# Minibinder variants against a Shigella PTS EIIB domain

The target is the PTS EIIB type-1 domain of the N-acetylmuramic acid-specific EIIBC component of the PTS system from Shigella dysenteriae serotype 1.

Target sequence: MAKEISSELLNTILTRVGGPGNIASCGNCMTRLRLGVHDSSLVDPNIKTLEGVKGVILTSDQVQVVFGPGKAHRATKAMSELLGEAPVQ

Starting minibinder, 83 residues: SFERMFLRLKNSNNEALRKTARIIERIMRKLRGANRRERRRLRREFYEEIDEVFSRFLKELSQREIRAIADLVDAFIMLFLLN

The two are predicted to dock like this:
Amino acid sequence: MAKEISSELLNTILTRVGGPGNIASCGNCMTRLRLGVHDSSLVDPNIKTLEGVKGVILTSDQVQVVFGPGKAHRATKAMSELLGEAPVQ
Amino acid sequence: SFERMFLRLKNSNNEALRKTARIIERIMRKLRGANRRERRRLRREFYEEIDEVFSRFLKELSQREIRAIADLVDAFIMLFLLN
């Protein structure tokens, strides 16, 4: 069994980014889960210590969680299901 | 542009950035004349090597350096590996 992106990991990420109510959008690129956030001051940048996370990039309105190529799509699909949203961008 | 991002990493004083550029350079050379089966193998090879770069250098890389690697890797995959 490969190390998969678990719902427990994704819920931990949600807590570290200010909770589901702070999420404005959920999408990805080839290497990253991209979470749009309403209030970036609520984001704990110490997400990169979580197993499976290869890095975190903070912008003024996004948290981008690097999972690496081949994994970002799965992370986005799973996160969108947790949030009840279709992925964007 | 892809070329600008590539040169930034290739000429960086950071080992992880230079290694990323060298991996891309090698894969690009191997893609010349590659058939579909070879291209799929090269894509898998690239993914594994990039995963190792992130894993090996995770604690040493700043946010800016992580972004630079991720941006170039995104562009390389989109332009050269997904067809």
């Amino acid at each position: 069994m490969a190390k998969e992106i678990s719902s427990e990991l994704l819920n931990t990420i949600l807590t570290r980014v200010g909770g589901p109510g702070n999420i404005a959008s959920c999408g990805n690129c080839m290497t990253r889960l991209r979470l749009g956030v309403h209030d970036s001051s609520l984001v704990d940048p110490n997400i990169k210590t979580l197993e499976g996370v290869k890095g975190v990039i903070l912008t003024s309105d996004q948290v981008q969680v690097v999972f690496g190529p081949g994994k970002a799509h799965r992370a986005t699909k799973a996160m969108s299901e947790l949030l009840g949203e279709a992925p964007v961008q | 542009s892809f070329e600008r991002m590539f040169l930034r990493l290739k000429n960086s004083n950071n080992e992880a950035l230079r290694k990323t550029a060298r991996i891309i350079e090698r894969i690009m050379r191997k893609l010349r004349g590659a058939n579909r089966r070879e291209r799929r193998r090269l894509r898998r090879e690239f993914y594994e090597e990039i995963d190792e770069v992130f894993s090996r250098f995770l604690k040493e890389l700043s946010q800016r350096e992580i972004r630079a690697i991720a941006d170039l890797v995104d562009a390389f995959i989109m332009l050269f590996l997904l067809n």

The site spans a target loop at Cys29 to Thr31, the adjoining Arg32, strand residues including Lys54, Ile57 and Val66, and another loop around Pro69. Binder helix 3 lies along the target's Lys54 and Pro69, while helix 4 runs from the target's Ile57 past Arg32 to Met30.

All structures and effects on binding described here are computed, not measured. Each variant is built on the best design so far, the incumbent, and compared with it.

## Helix 4 and the charged contacts

The first variant is N14S+Q63E. Binder Asn14 sits in a loop with no lasting contact with the target. Gln63, on binder helix 4, rests against target Ile57 and hydrogen-bonds to the backbone of target Leu58. The pair ranks slightly higher and becomes the incumbent. Ser14 also lacks a steady contact, and Glu63 keeps the glutamine's interactions, so the contacts do not explain the gain and neither mutation can be credited alone.

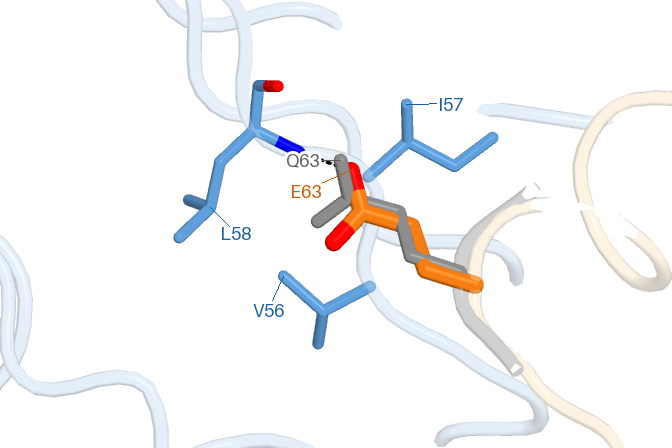
Q63E, with the old side chain in gray, the new one in orange, and target Val56, Ile57 and Leu58 in blue. Only one of the repeated predictions is pictured each time, with dashes for its possible hydrogen bonds; the text goes by what most predictions agree on, which may be fewer bonds.

I77M changes a residue farther along helix 4 that touches target Met30 in the incumbent. The variant is predicted to bind more weakly and is dropped. The methionine reaches target Pro69 as well as Met30, but binder Leu58 and Leu61 lose their backbone hydrogen bonds to target Lys48, and binder Ala70 trades packing against target Arg32 for a backbone hydrogen bond. A longer, more flexible side chain may seat the helices less well.

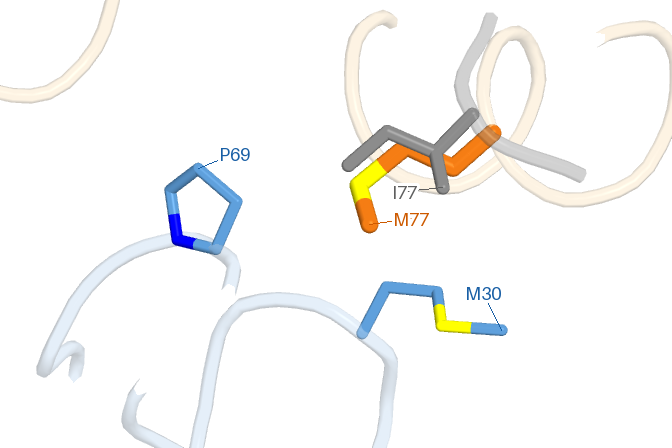
I77M beside target Met30 and Pro69.

D51F+D74Q replaces two binder aspartates. Asp51, on helix 3, forms salt bridges with target Lys54 and Lys71. Asp74, on helix 4, nestles against target Cys29, Met30 and Thr31, hydrogen-bonds to the backbone and side chain of Thr31, and pairs with Arg32. The predicted loss is large, and both aspartates stay. The mutated binder cannot be placed reliably, so its contacts are unknown. Removing carboxylates that face positive charges is a plausible cause, though each mutation's share is unclear.

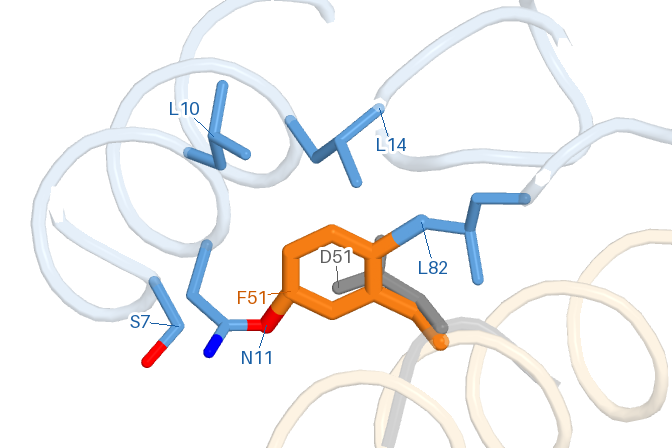
D51F, with the old binder overlaid on the new pose and target Ser7, Leu10, Asn11, Leu14 and Leu82 drawn.

R67V alters a helix 4 arginine that lies against target Ile57. It is predicted to destabilize the complex and is not kept. Valine still touches Ile57, but binder Ile66 loses contact with target Gly55, and the backbone bonds from binder Leu58 and Leu61 to target Lys48 disappear. Valine branches at its beta carbon, next to the backbone, which tends to suit helices poorly and may disturb this one.

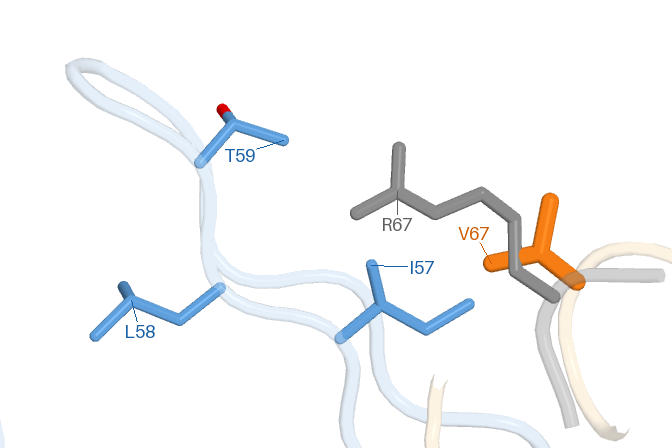
R67V with target Ile57, Leu58 and Thr59.

Next door, I66L changes a binder residue in contact with target Gly55 and Ile57. This variant is predicted to bind more tightly and takes over as incumbent. Leucine keeps those contacts and adds target Val56 and Val66, while binder Phe54 reaches target Gly68. The backbone bonds to target Lys48 are lost here too, so their loss alone need not lower a design's rank. Moving the branch away from the backbone probably eases the helix or its fit against the target.

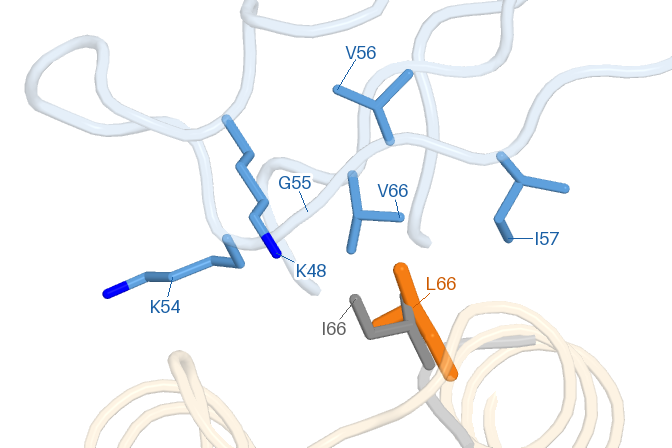
I66L among target Lys48, Lys54, Gly55, Val56, Ile57 and Val66.

L66N puts a polar amide in place of that leucine, which touches target Gly55, Val56, Ile57 and Val66. The result is a predicted gain, and Asn66 is carried forward. Asparagine touches only target Ile57, but helix 3 makes new contacts: binder Phe54 with target Thr31, binder Ser55 with target Lys54, and binder Leu58 with target Val66. Asparagine is smaller than leucine and likewise free of beta branching, so it may let the neighboring helix settle closer.

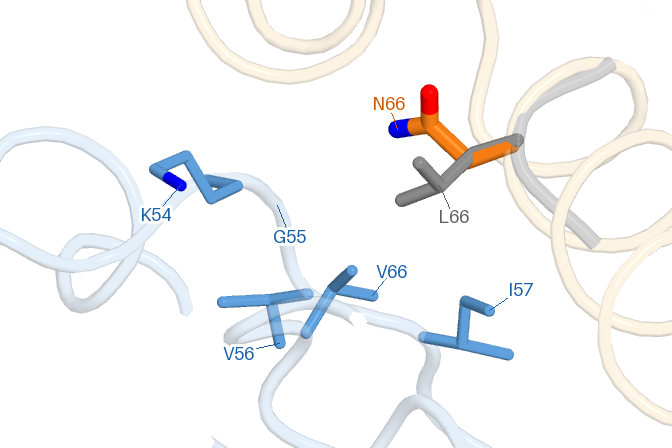
L66N with target Lys54, Gly55, Val56, Ile57 and Val66.

## Around target Lys54 and Ile57

L58K introduces a charge on binder helix 3, where leucine leans on target Lys54 and Val66. The ranking is essentially unchanged, and the incumbent stands. The lysine touches target Lys48 and Lys54, hydrogen-bonds to the target backbone at Lys48, Leu50 and Val53, and bonds to Lys48 through its own backbone. However, the contacts just gained by binder Phe54 and Ser55 vanish, as does a bond from binder Lys59 to the backbone of target Lys48. Gains and losses appear to cancel.

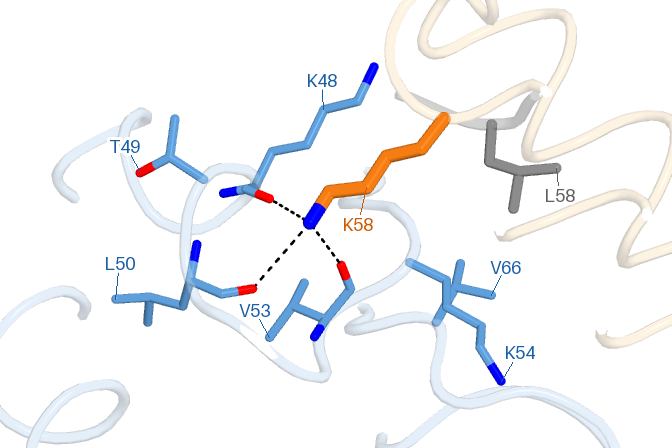
L58K near target Lys48, Thr49, Leu50, Val53, Lys54 and Val66.

S55D replaces a helix 3 serine that touches target Lys54. The variant ranks lower, so serine stays. Aspartate does form a salt bridge with Lys54, but binder Asn66 loses its packing against target Ile57, and binder Asp74 its packing against target Thr31. The target lysine already pairs with binder Asp51, and another nearby acid may add little while shifting helix 4.

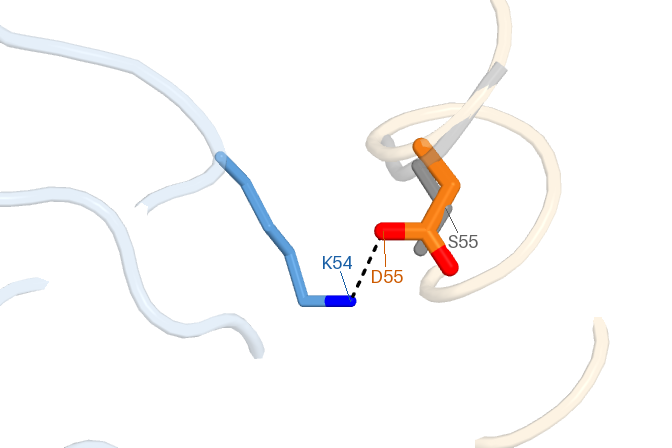
S55D next to target Lys54.

L58K+R67A changes both helices, at the leucine touching target Lys54 and Val66 and the arginine touching target Ile57. Predicted binding is about level, and neither mutation is adopted. Binder Lys58 repeats its earlier exchange of contacts, Ala67 still meets target Ile57, and binder Asp51 comes near the like-charged target Glu4. Since L58K alone is also neutral, the long arginine side chain seems dispensable, at least when helix-friendly alanine replaces it.

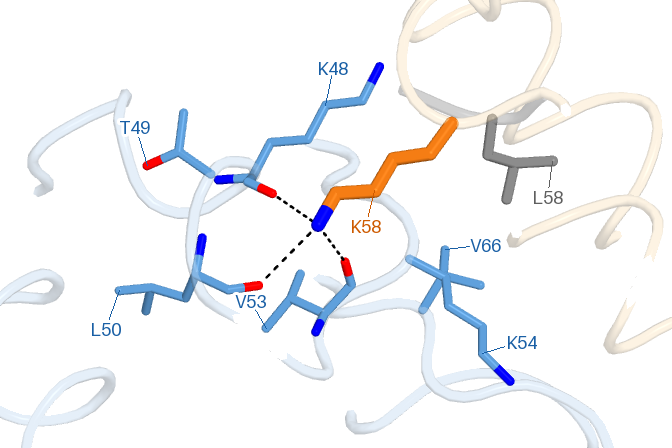
L58K in the paired variant, with target Lys48, Thr49, Leu50, Val53, Lys54 and Val66.

F54L+A70L moves bulk from helix 3 to helix 4. Binder Phe54 contacts target Thr31, Lys54, Val66 and Gly68, while binder Ala70 contacts target Arg32. The pair ranks about even with the incumbent, which remains. Leu54 retains only target Lys54, but Leu70 covers target Thr31, Arg32 and Val66. One side chain may fill space the other vacates, although neither mutation is tested alone.

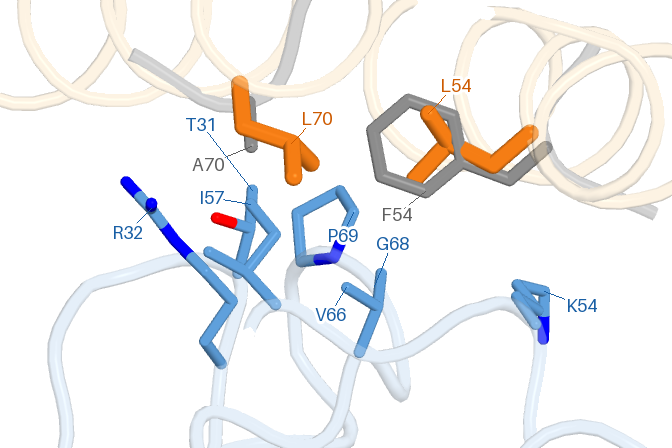
F54L+A70L with target Thr31, Arg32, Lys54, Ile57, Val66, Gly68 and Pro69.

S55D+R67A combines mutations at the serine beside target Lys54 and the arginine beside target Ile57. It is predicted to bind more weakly and is set aside. Asp55 again bridges to target Lys54, and Ala67 touches target Ile57, but binder Glu63 loses its hold on target Ile57 and Leu58. The aspartate is the likelier cause, given its predicted loss on its own.

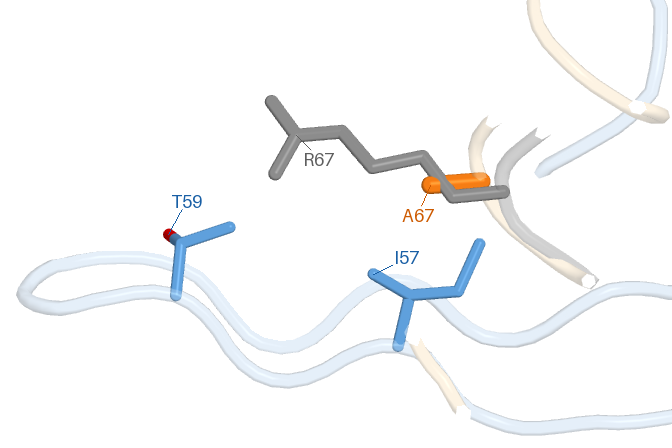
R67A with target Ile57 and Thr59.

E63L+R67M swaps two charged helix 4 residues for hydrophobic ones. Both originals touch target Ile57, and Glu63 also hydrogen-bonds to the backbone of target Leu58. A predicted loss follows, leaving the incumbent in place. Both new side chains contact Ile57, but leucine cannot make the hydrogen bond. That missing bond may account for the result, though the methionine could contribute.

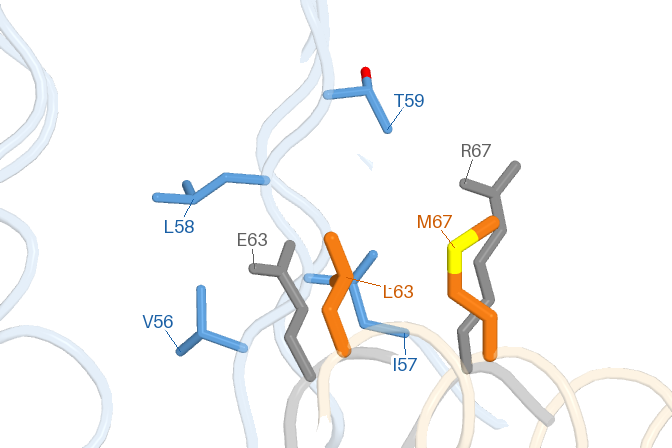
E63L+R67M beside target Val56, Ile57, Leu58 and Thr59.

## The target loops and the flank of helix 4

I50W enlarges a helix 3 residue that touches target Pro69. It is predicted to destabilize the complex greatly and is rejected. Tryptophan spreads over target Lys54, Val66, Phe67, Gly68 and Pro69, and new backbone hydrogen bonds appear nearby. Yet binder Asp51 loses its salt bridge to target Lys54, binder Tyr47 leaves target Gly70, and binder Phe54 leaves target Thr31. The bulky ring probably wins its contacts by displacing more useful ones.

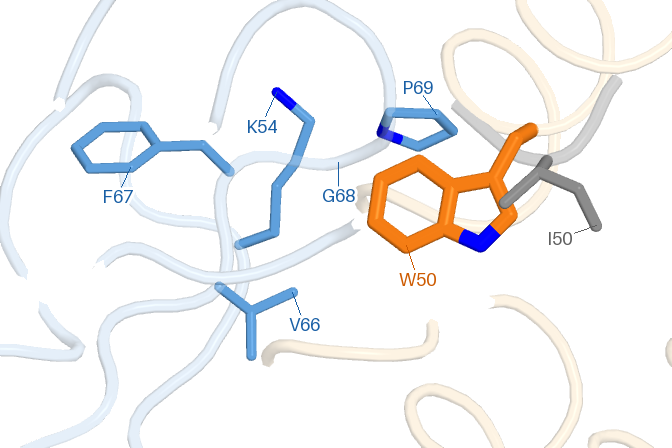
I50W with target Lys54, Val66, Phe67, Gly68 and Pro69.

L58W+D74F puts an aromatic residue on each helix. Binder Leu58 touches target Lys54 and Val66, while binder Asp74 touches target Cys29, hydrogen-bonds to Thr31 and pairs with Arg32. The variant ranks far lower and is discarded. No trustworthy arrangement of the complex emerges. Phenylalanine cannot supply the aspartate's polar bonds, which is a likely reason, but crowding by the tryptophan is also possible.

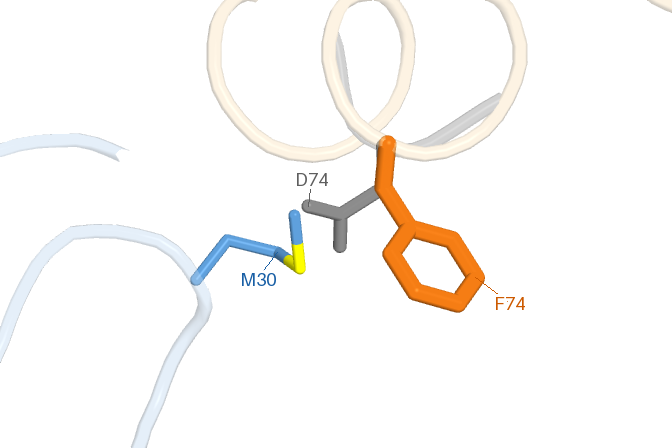
D74F and target Met30, with the old binder superimposed on the new pose.

M78V shortens a helix 4 side chain that lies against target Met30. Predicted binding hardly moves, and methionine is retained. Valine only grazes Met30, suggesting that this contact at the edge of the interface contributes little.

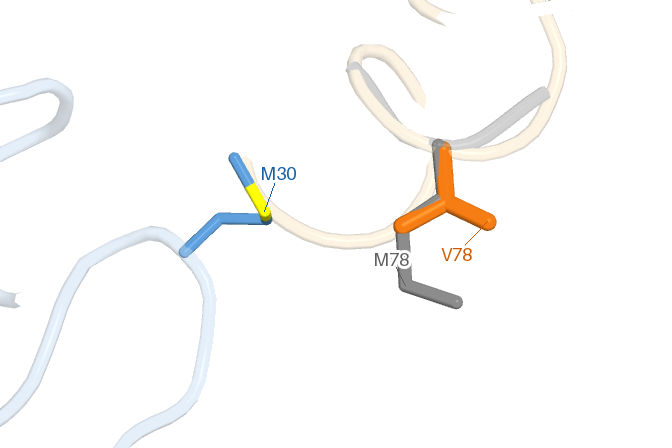
M78V beside target Met30.

R67K keeps the positive charge on the binder residue next to target Ile57. It ranks about the same and is not carried forward. Lysine preserves the Ile57 contact. Together with the alanine and valine variants, this suggests that compatibility with the helix matters more here than arginine's particular chemistry.

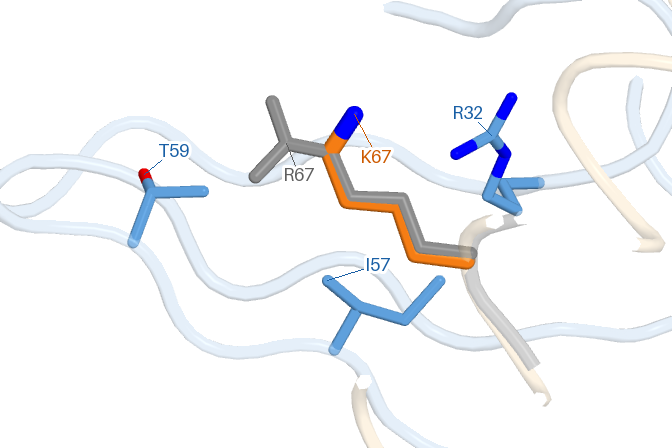
R67K with target Arg32, Ile57 and Thr59.

## The whole interface

The best design carries N14S+Q63E+I66N, with position 66 reached by way of leucine. It ranks far higher than the start, and its interface is predicted with confidence.

Final sequence: SFERMFLRLKNSNSEALRKTARIIERIMRKLRGANRRERRRLRREFYEEIDEVFSRFLKELSERENRAIADLVDAFIMLFLLN

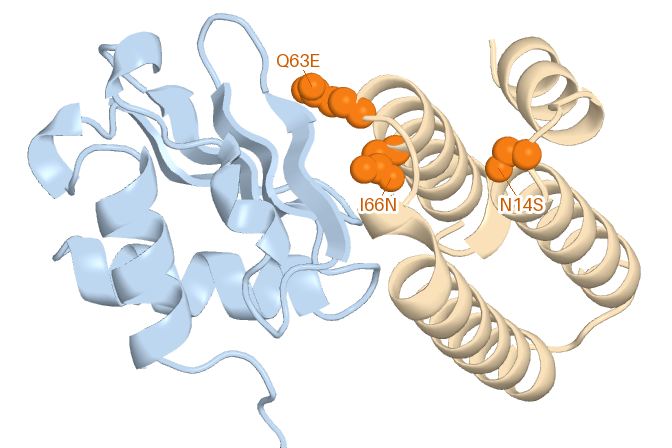
The final complex, with the target in pale blue, the binder in pale orange, and side chains that differ from the start as orange spheres.

The predictions favor binder acids facing the target's basic residues: Asp51 against Lys54 and Lys71, and Asp74 against Arg32 and the Thr31 loop. Both variants lacking Asp74 show large predicted losses, although neither aspartate is mutated alone. Between these anchors, the favored design has a moderately sized hydrophobic residue at binder position 50 and hydrophobic cover over target Thr31 and Val66, supplied by binder Phe54 or about equally by leucines at 54 and 70.

Near target Ile57, the predictions favor a hydrogen-bonding side chain at binder position 63, and asparagine over leucine over isoleucine at 66. Binder position 58 accepts lysine, 67 accepts lysine and apparently alanine, and 78 accepts valine. The binder changes to avoid are tryptophan at 50, aspartate at 55, beta branching at 66 or 67, and methionine at 77. Added contacts at one position bring no predicted advantage when they cost the fit of the two helices as a whole.